# Mutating a helical minibinder against a glyoxalase-like protein

The surface covered by the binder combined three elements: β-strands bearing aromatic and aliphatic side chains, a loop presenting asparagines and a phenylalanine, and a helix with two more phenylalanines. It belonged to a Glyoxalase/Bleomycin resistance-like N-terminal domain-containing protein from Pseudomonadota.

Target sequence: MTRTQGLFINLPIADIARTRAFYTALGFEINENFSDDNAVAVVLGDKQFAMLLKREFFQTFTKLELADPTKYVQSLVAIQFDDKKEVDAIVEAALGNGGGEPHPPEDMGFMYQRAFSDPDGHGWGPFWMDPAGIPEDH

Starting binder, 67 residues: MLEEYKQLSREFERARPSEWPDIRRRAIELFERVEAAPDSGSENGLLLKYAISLLLKRIRVAAEAAQ

In silico complex, binder last:
Amino acid sequence: MTRTQGLFINLPIADIARTRAFYTALGFEINENFSDDNAVAVVLGDKQFAMLLKREFFQTFTKLELADPTKYVQSLVAIQFDDKKEVDAIVEAALGNGGGEPHPPEDMGFMYQRAFSDPDGHGWGPFWMDPAGIPEDH
Amino acid sequence: MLEEYKQLSREFERARPSEWPDIRRRAIELFERVEAAPDSGSENGLLLKYAISLLLKRIRVAAEAAQ
Repeated sequence: MTRTQGLFINLPIADIARTRAFYTALGFEINENFSDDNAVAVVLGDKQFAMLLKREFFQTFTKLELADPTKYVQSLVAIQFDDKKEVDAIVEAALGNGGGEPHPPEDMGFMYQRAFSDPDGHGWGPFWMDPAGIPEDH
Repeated sequence: MLEEYKQLSREFERARPSEWPDIRRRAIELFERVEAAPDSGSENGLLLKYAISLLLKRIRVAAEAAQ
């Protein structure tokens, strides 16, 4: 049985101070021991991290060309919340702090999802699922 | 062990290619000590192990580019 001990999502960014301010405004904790002029370590949850790496530093890990997230979608990171209001709160915080909203809210009843992009163009998909599950009314 | 990692990272940034094998060996040894520590599964333990793994990757990429 394969199980991970943690999840680390690495994203290239242009500006450390801007990135720190954005993710702090979303309400995430920043781990200062592993944040510096090259990296912002964002704690998404238990054993879940986003490592926002200055583009030049990210480039030291690969010979491949880094994609421009304002032009190309490589991944969308979905983040689940226990409360529908948290979905709205994080999107509104993103919009108020230099983020974008790439598509409108989707409400399927049993699932509610929104979207935001960070100032570098990286996409996030906060969502909530009704604990009652999918309606059985056919 | 956080300070040891930071020292290794600074050494790598200043290092000549002939020094990379020693830095790599010391980084592997540090990783093993962090893995064995009681706080290995804590937030800082996970981040430290990950940071060391990234340092090892940077050394490998640099070594491949120098061939």

The binder's third helix lay across target Phe8, Asn10, Phe49 and Met51 on the strands, Asn31 and Phe34 in the loop, and Phe57 and Phe61 on the helix. Its first helix also reached the loop. All structures and mutation effects described here came from computation, not from experiment. Each candidate was made from, and compared with, the best design so far.

## Arg24 to Gln and Leu54 to Met

The predicted effect of these mutations was positive. Position 24, in the binder's second helix, had no lasting target contact in either form. In the third helix, Met54 rested against target Phe61 as leucine had, and binder Glu64 gained a salt bridge to target Lys63. Flexible methionine may have fitted the ring better, although neither mutation was tested alone. Both were carried forward.

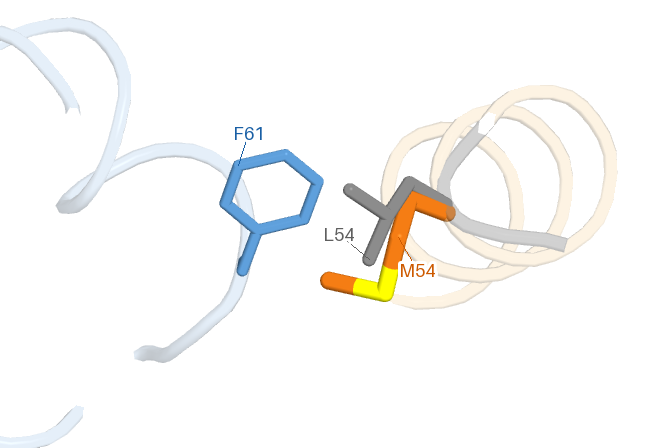
Binder Leu54 to Met beside target Phe61, with the old side chain gray, the new one orange and the target blue. The close-ups each come from a single predicted structure, whose polar contacts are dashed; the discussion ignores those that don't recur across predictions.

## Leu2 to Phe and Arg58 to Ile

This candidate was a poorer predicted binder and was dropped. Phe2, in the first helix, kept leucine's contacts with target Asn33 and Phe34. Ile58, in the third, still met target Phe57 and Phe61 but lost arginine's packing and hydrogen bond with Thr60. A short hydrocarbon side chain cannot supply that bond, which may have contributed.

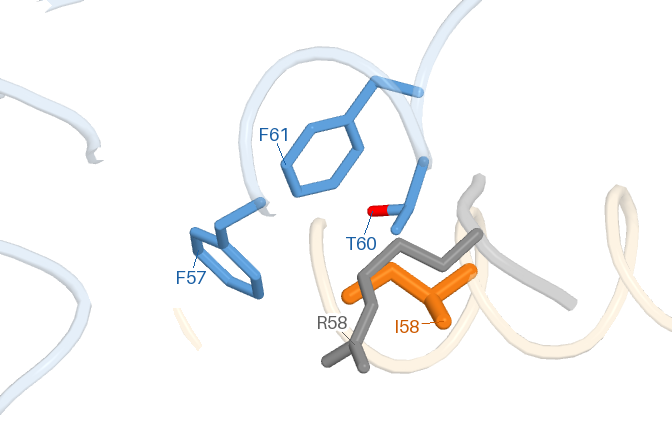
Binder Arg58 to Ile, with target Phe57, Thr60 and Phe61.

## Glu43 to Leu and Leu46 to Thr

The calculation strongly disfavored this pair, early in the third helix. Leu43 removed a negative charge near target Glu29 and still touched Phe49, but gave up the hydrogen bond to Asn31 and contact with Val43. Thr46 met target Phe8 instead of Lys47. Binder Asn44 and Leu47 also lost contact with target Phe34 and Met51, respectively, suggesting a wider disturbance.

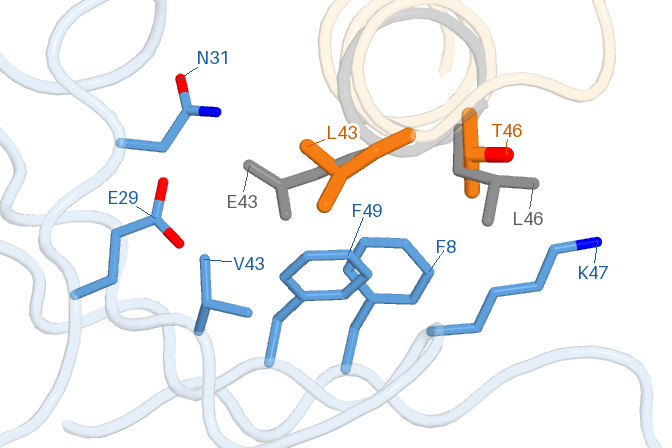
Binder Glu43 to Leu and Leu46 to Thr, with target Phe8, Glu29, Asn31, Val43, Lys47 and Phe49.

## Glu43 to Ile and Leu46 to Gly

These mutations gave a far poorer predicted binder, which could not be placed reliably on the target. Isoleucine cannot form glutamate's hydrogen bond to target Asn31, while glycine removes the side chain that met target Lys47 and tends to destabilize helices. Either could have mattered.

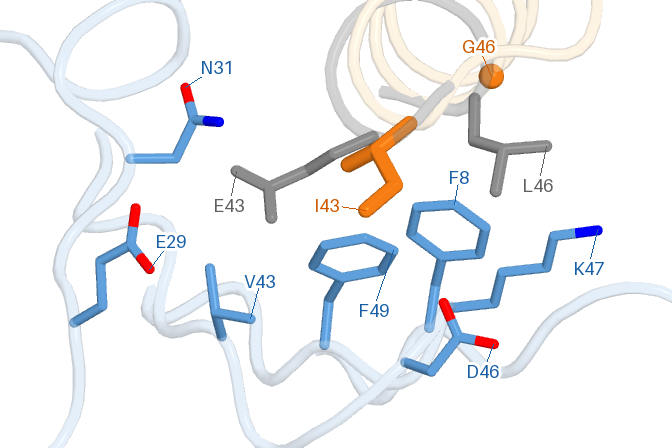
Binder Glu43 to Ile and Leu46 to Gly, with target residues including Asn31, Lys47 and Phe49.

## Leu2 to His and Leu48 to Trp

The predicted effect was strongly negative. Both leucines had touched target Phe34, from the first and third helices. His2 left that ring, keeping contact with target Asn33 and hydrogen-bonding to its backbone, while Trp48 stayed against Phe34. The new bond perhaps failed to offset lost nonpolar contact or tryptophan's bulk.

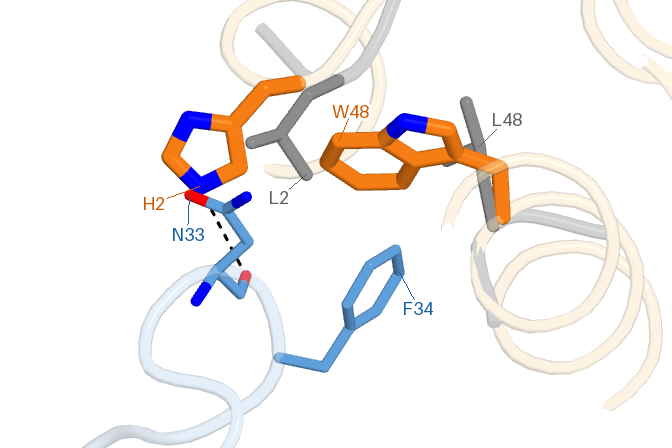
Binder Leu2 to His and Leu48 to Trp, beside target Asn33 and Phe34.

## Met54 to Val and Glu64 to Lys

This candidate was disfavored by the calculation. Val54 still reached target Phe61, but the charge reversal near the binder's C-terminus removed the salt bridge to target Lys63. Binder Arg58 lost its packing against target Thr60, as did binder Val61 against Phe61, so this end of the helix may have loosened.

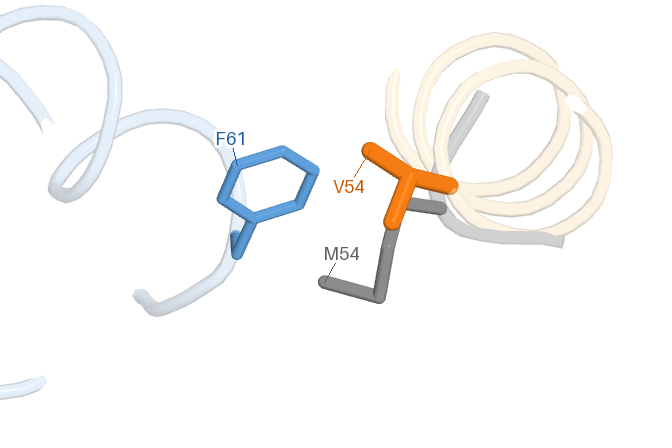
Binder Met54 to Val, beside target Phe61.

## Glu43 to Asp and Tyr50 to Phe

Together these made a poorer predicted binder. The shorter Asp43 retained target Phe49 but lost Asn31 and Val43, and its charge now lay near target Asp46. Midway along the third helix, Phe50 preserved contact with target Phe8 and Met51 but lacked the hydroxyl that had bonded to Asn10. The missing hydrogen bonds were a plausible cause.

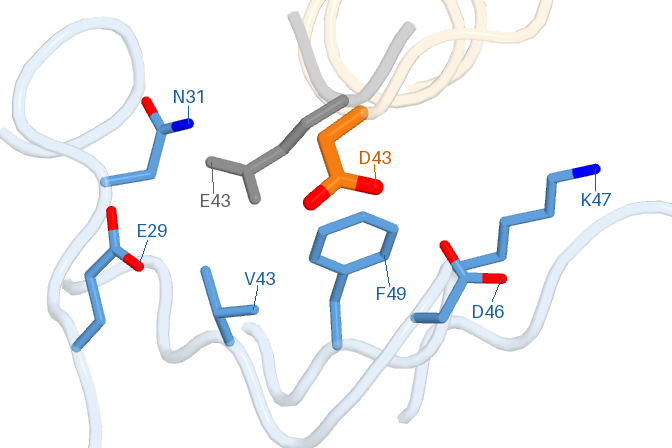
Binder Glu43 to Asp, with target Glu29, Asn31, Val43, Asp46, Lys47 and Phe49.

## Leu47 to Phe and Tyr50 to Phe

The predicted effect was about neutral, and the pair was not kept. At the center of the interface, Phe47 maintained leucine's contacts with target Phe8, Asn31, Phe34, Phe49 and Met51 and added Ala41. Phe50 touched target Asn10 without a hydrogen bond. The site apparently had room for a ring at 47, whose extra packing may have balanced the missing hydroxyl.

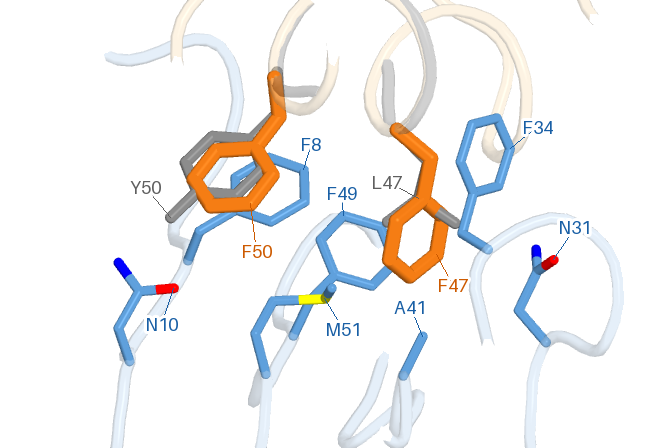
Binder Leu47 to Phe and Tyr50 to Phe, with target residues including Phe8, Asn10, Phe34 and Ala41.

## Glu13 to His and Val61 to Ala

The calculation disfavored this combination. Glu13, in the first helix, had only grazed target Asn38, and histidine made no persistent contact. Late in the third helix, Ala61 lost valine's contact with target Phe61, and binder Glu64 lost its salt bridge. Alanine was probably too small to support this end of the interface.

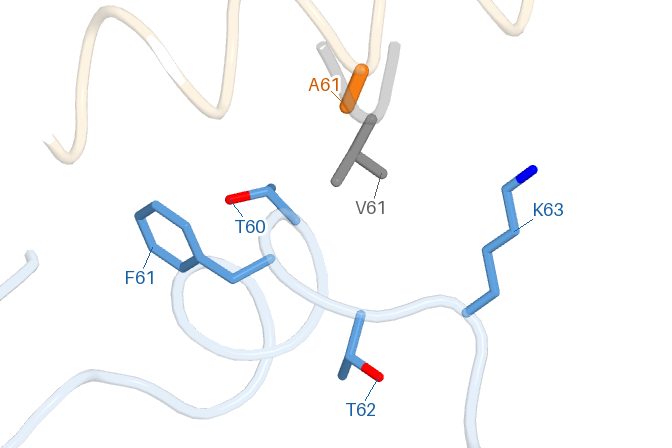
Binder Val61 to Ala, with target Thr60, Phe61, Thr62 and Lys63.

## Leu2 to Val and Leu46 to Lys

Here the predicted effect was negative. The smaller Val2 touched target Phe34 but no longer Asn33. Lys46 lay against target Lys47, as leucine had, but brought a positive charge to a positive neighbor. Reduced loop coverage or repulsion could have been responsible.

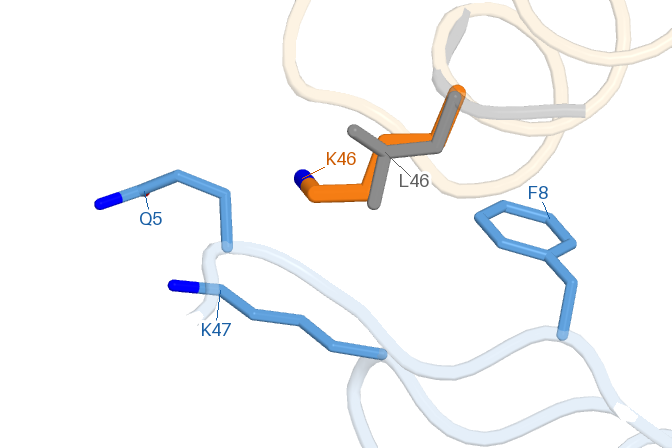
Binder Leu46 to Lys, with target Gln5, Phe8 and Lys47.

## Leu47 to Lys and Val61 to Met

A far poorer predicted binder resulted, with no dependable model of the complex. Leu47 had sat among the target's phenylalanines and Met51, where burying a charge would probably be costly. Any contribution from Met61, replacing the valine beside target Phe61, could not be separated.

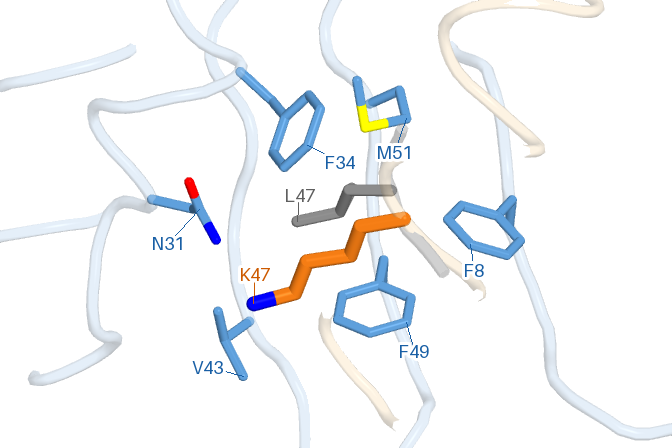
Binder Leu47 to Lys, with target Phe8, Asn31, Phe34, Val43, Phe49 and Met51.

## Leu46 to Trp and Met54 to Phe

These two aromatic replacements were strongly disfavored by the calculation. Trp46 kept target Lys47 and added Gln5 and Phe8, while Phe54 kept target Phe61 and added Asn10. Binder Glu43 lost touch with target Val43, but the contacts, mostly gains, did not explain so large a decline.

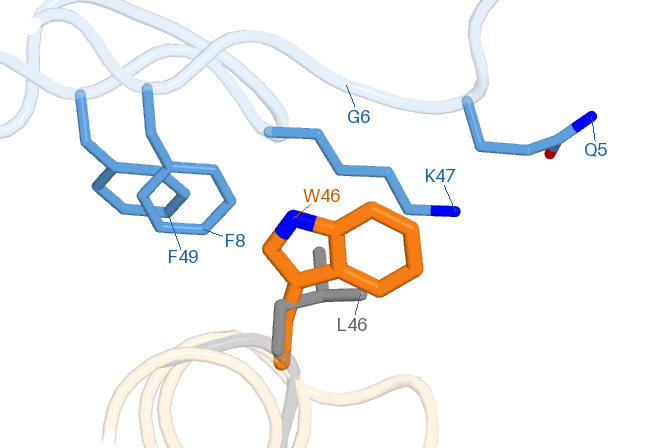
Binder Leu46 to Trp, with target Gln5, Gly6, Phe8, Lys47 and Phe49.

## Leu2 to Ile and Val34 to Ala

This candidate was a better predicted binder and became the best design so far. Ile2 retained target Asn33 and Phe34, and binder position 34, in the second helix, remained outside the interface. Binder Lys6 gained a hydrogen bond to the backbone of target Asn33, while binder Asn44 left Phe34. Either mutation might have adjusted how the first helix met the loop.

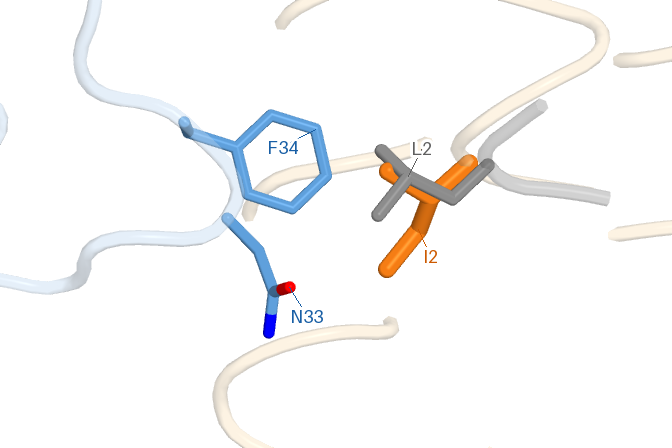
Binder Leu2 to Ile, beside target Asn33 and Phe34.

## Leu47 to Glu and Arg58 to Leu

The pair had a large negative predicted effect. Glu47 hydrogen-bonded to target Asn31 but lost Met51, and Leu58 lost target Thr60. Binder Lys6 and Glu43 also gave up their hydrogen bonds to the loop. As with lysine at 47, a charge amid aromatic rings was a likely liability.

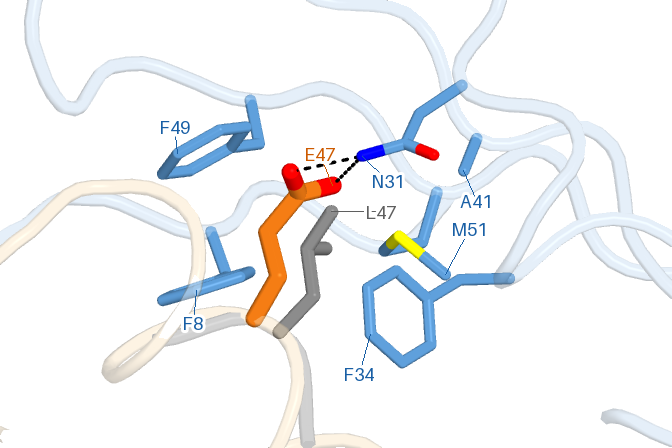
Binder Leu47 to Glu, with target Phe8, Asn31, Phe34, Ala41, Phe49 and Met51.

## Glu13 to Asp and Lys57 to Arg

The calculation favored these mutations, and both were retained. Asp13 had no lasting target contact. In the third helix, Lys57 had only brushed target Phe61, whereas arginine lay against it and hydrogen-bonded to its backbone. Binder Tyr50 also gained packing with target Asn10. Arginine's longer reach and broad guanidinium group offered a plausible explanation, though that mutation was not isolated.

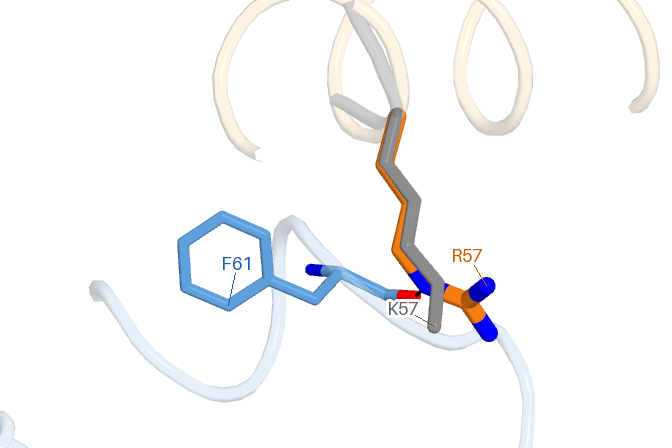
Binder Lys57 to Arg, beside target Phe61.

## Tyr50 to Ile and Arg58 to Leu

This candidate was a much poorer predicted binder. Ile50 kept only target Phe8, losing Met51 and Asn10, and Leu58 kept target Phe57 and Phe61 but lost Thr60. Hydrogen bonds disappeared at both positions, along with others from binder Lys6, Asn44 and Arg57, suggesting a shift across the whole interface.

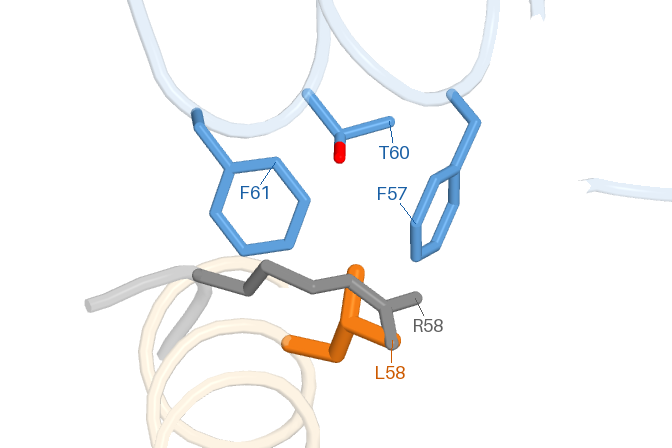
Binder Arg58 to Leu, with target Phe57, Thr60 and Phe61.

## The resulting design

The best design overall combined Leu2 to Ile, Glu13 to Asp, Arg24 to Gln, Val34 to Ala, Leu54 to Met and Lys57 to Arg. It was a far better predicted binder than the starting design, with a confidently modelled interface.

Final sequence: MIEEYKQLSREFDRARPSEWPDIQRRAIELFERAEAAPDSGSENGLLLKYAISMLLRRIRVAAEAAQ

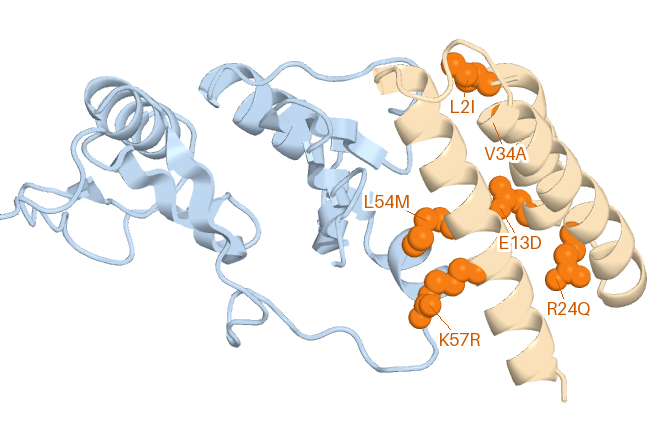
The final complex, with the target pale blue, the binder pale orange and the side chains that differ from the start as orange spheres.

## What the predictions favor on this target

Because mutations came in pairs, preferences at single positions remain inferences. The predictions favored a third helix with a nonpolar center: leucine at binder position 47, with phenylalanine tolerated, flanked by Leu46, Leu48 and Ala51, and an aromatic ring at 50, preferably tyrosine to bond with target Asn10. Around target Phe61, they favored binder Met54 and Val61, with arginines at 57 and 58 providing both packing and hydrogen bonds. At the target's loop, they favored isoleucine at binder position 2 and hydrogen bonds from Lys6, Asn44 and Glu43, the last despite a nearby like charge.

Disfavored candidates carried a charge at 47, aliphatic replacements at 43, 50 or 58, a shorter side chain at 2, 43 or 61, lysine at 64, bulky rings at 2, 48 or 54, or any tested replacement of Leu46. Additional contacts alone did not ensure better predicted binding.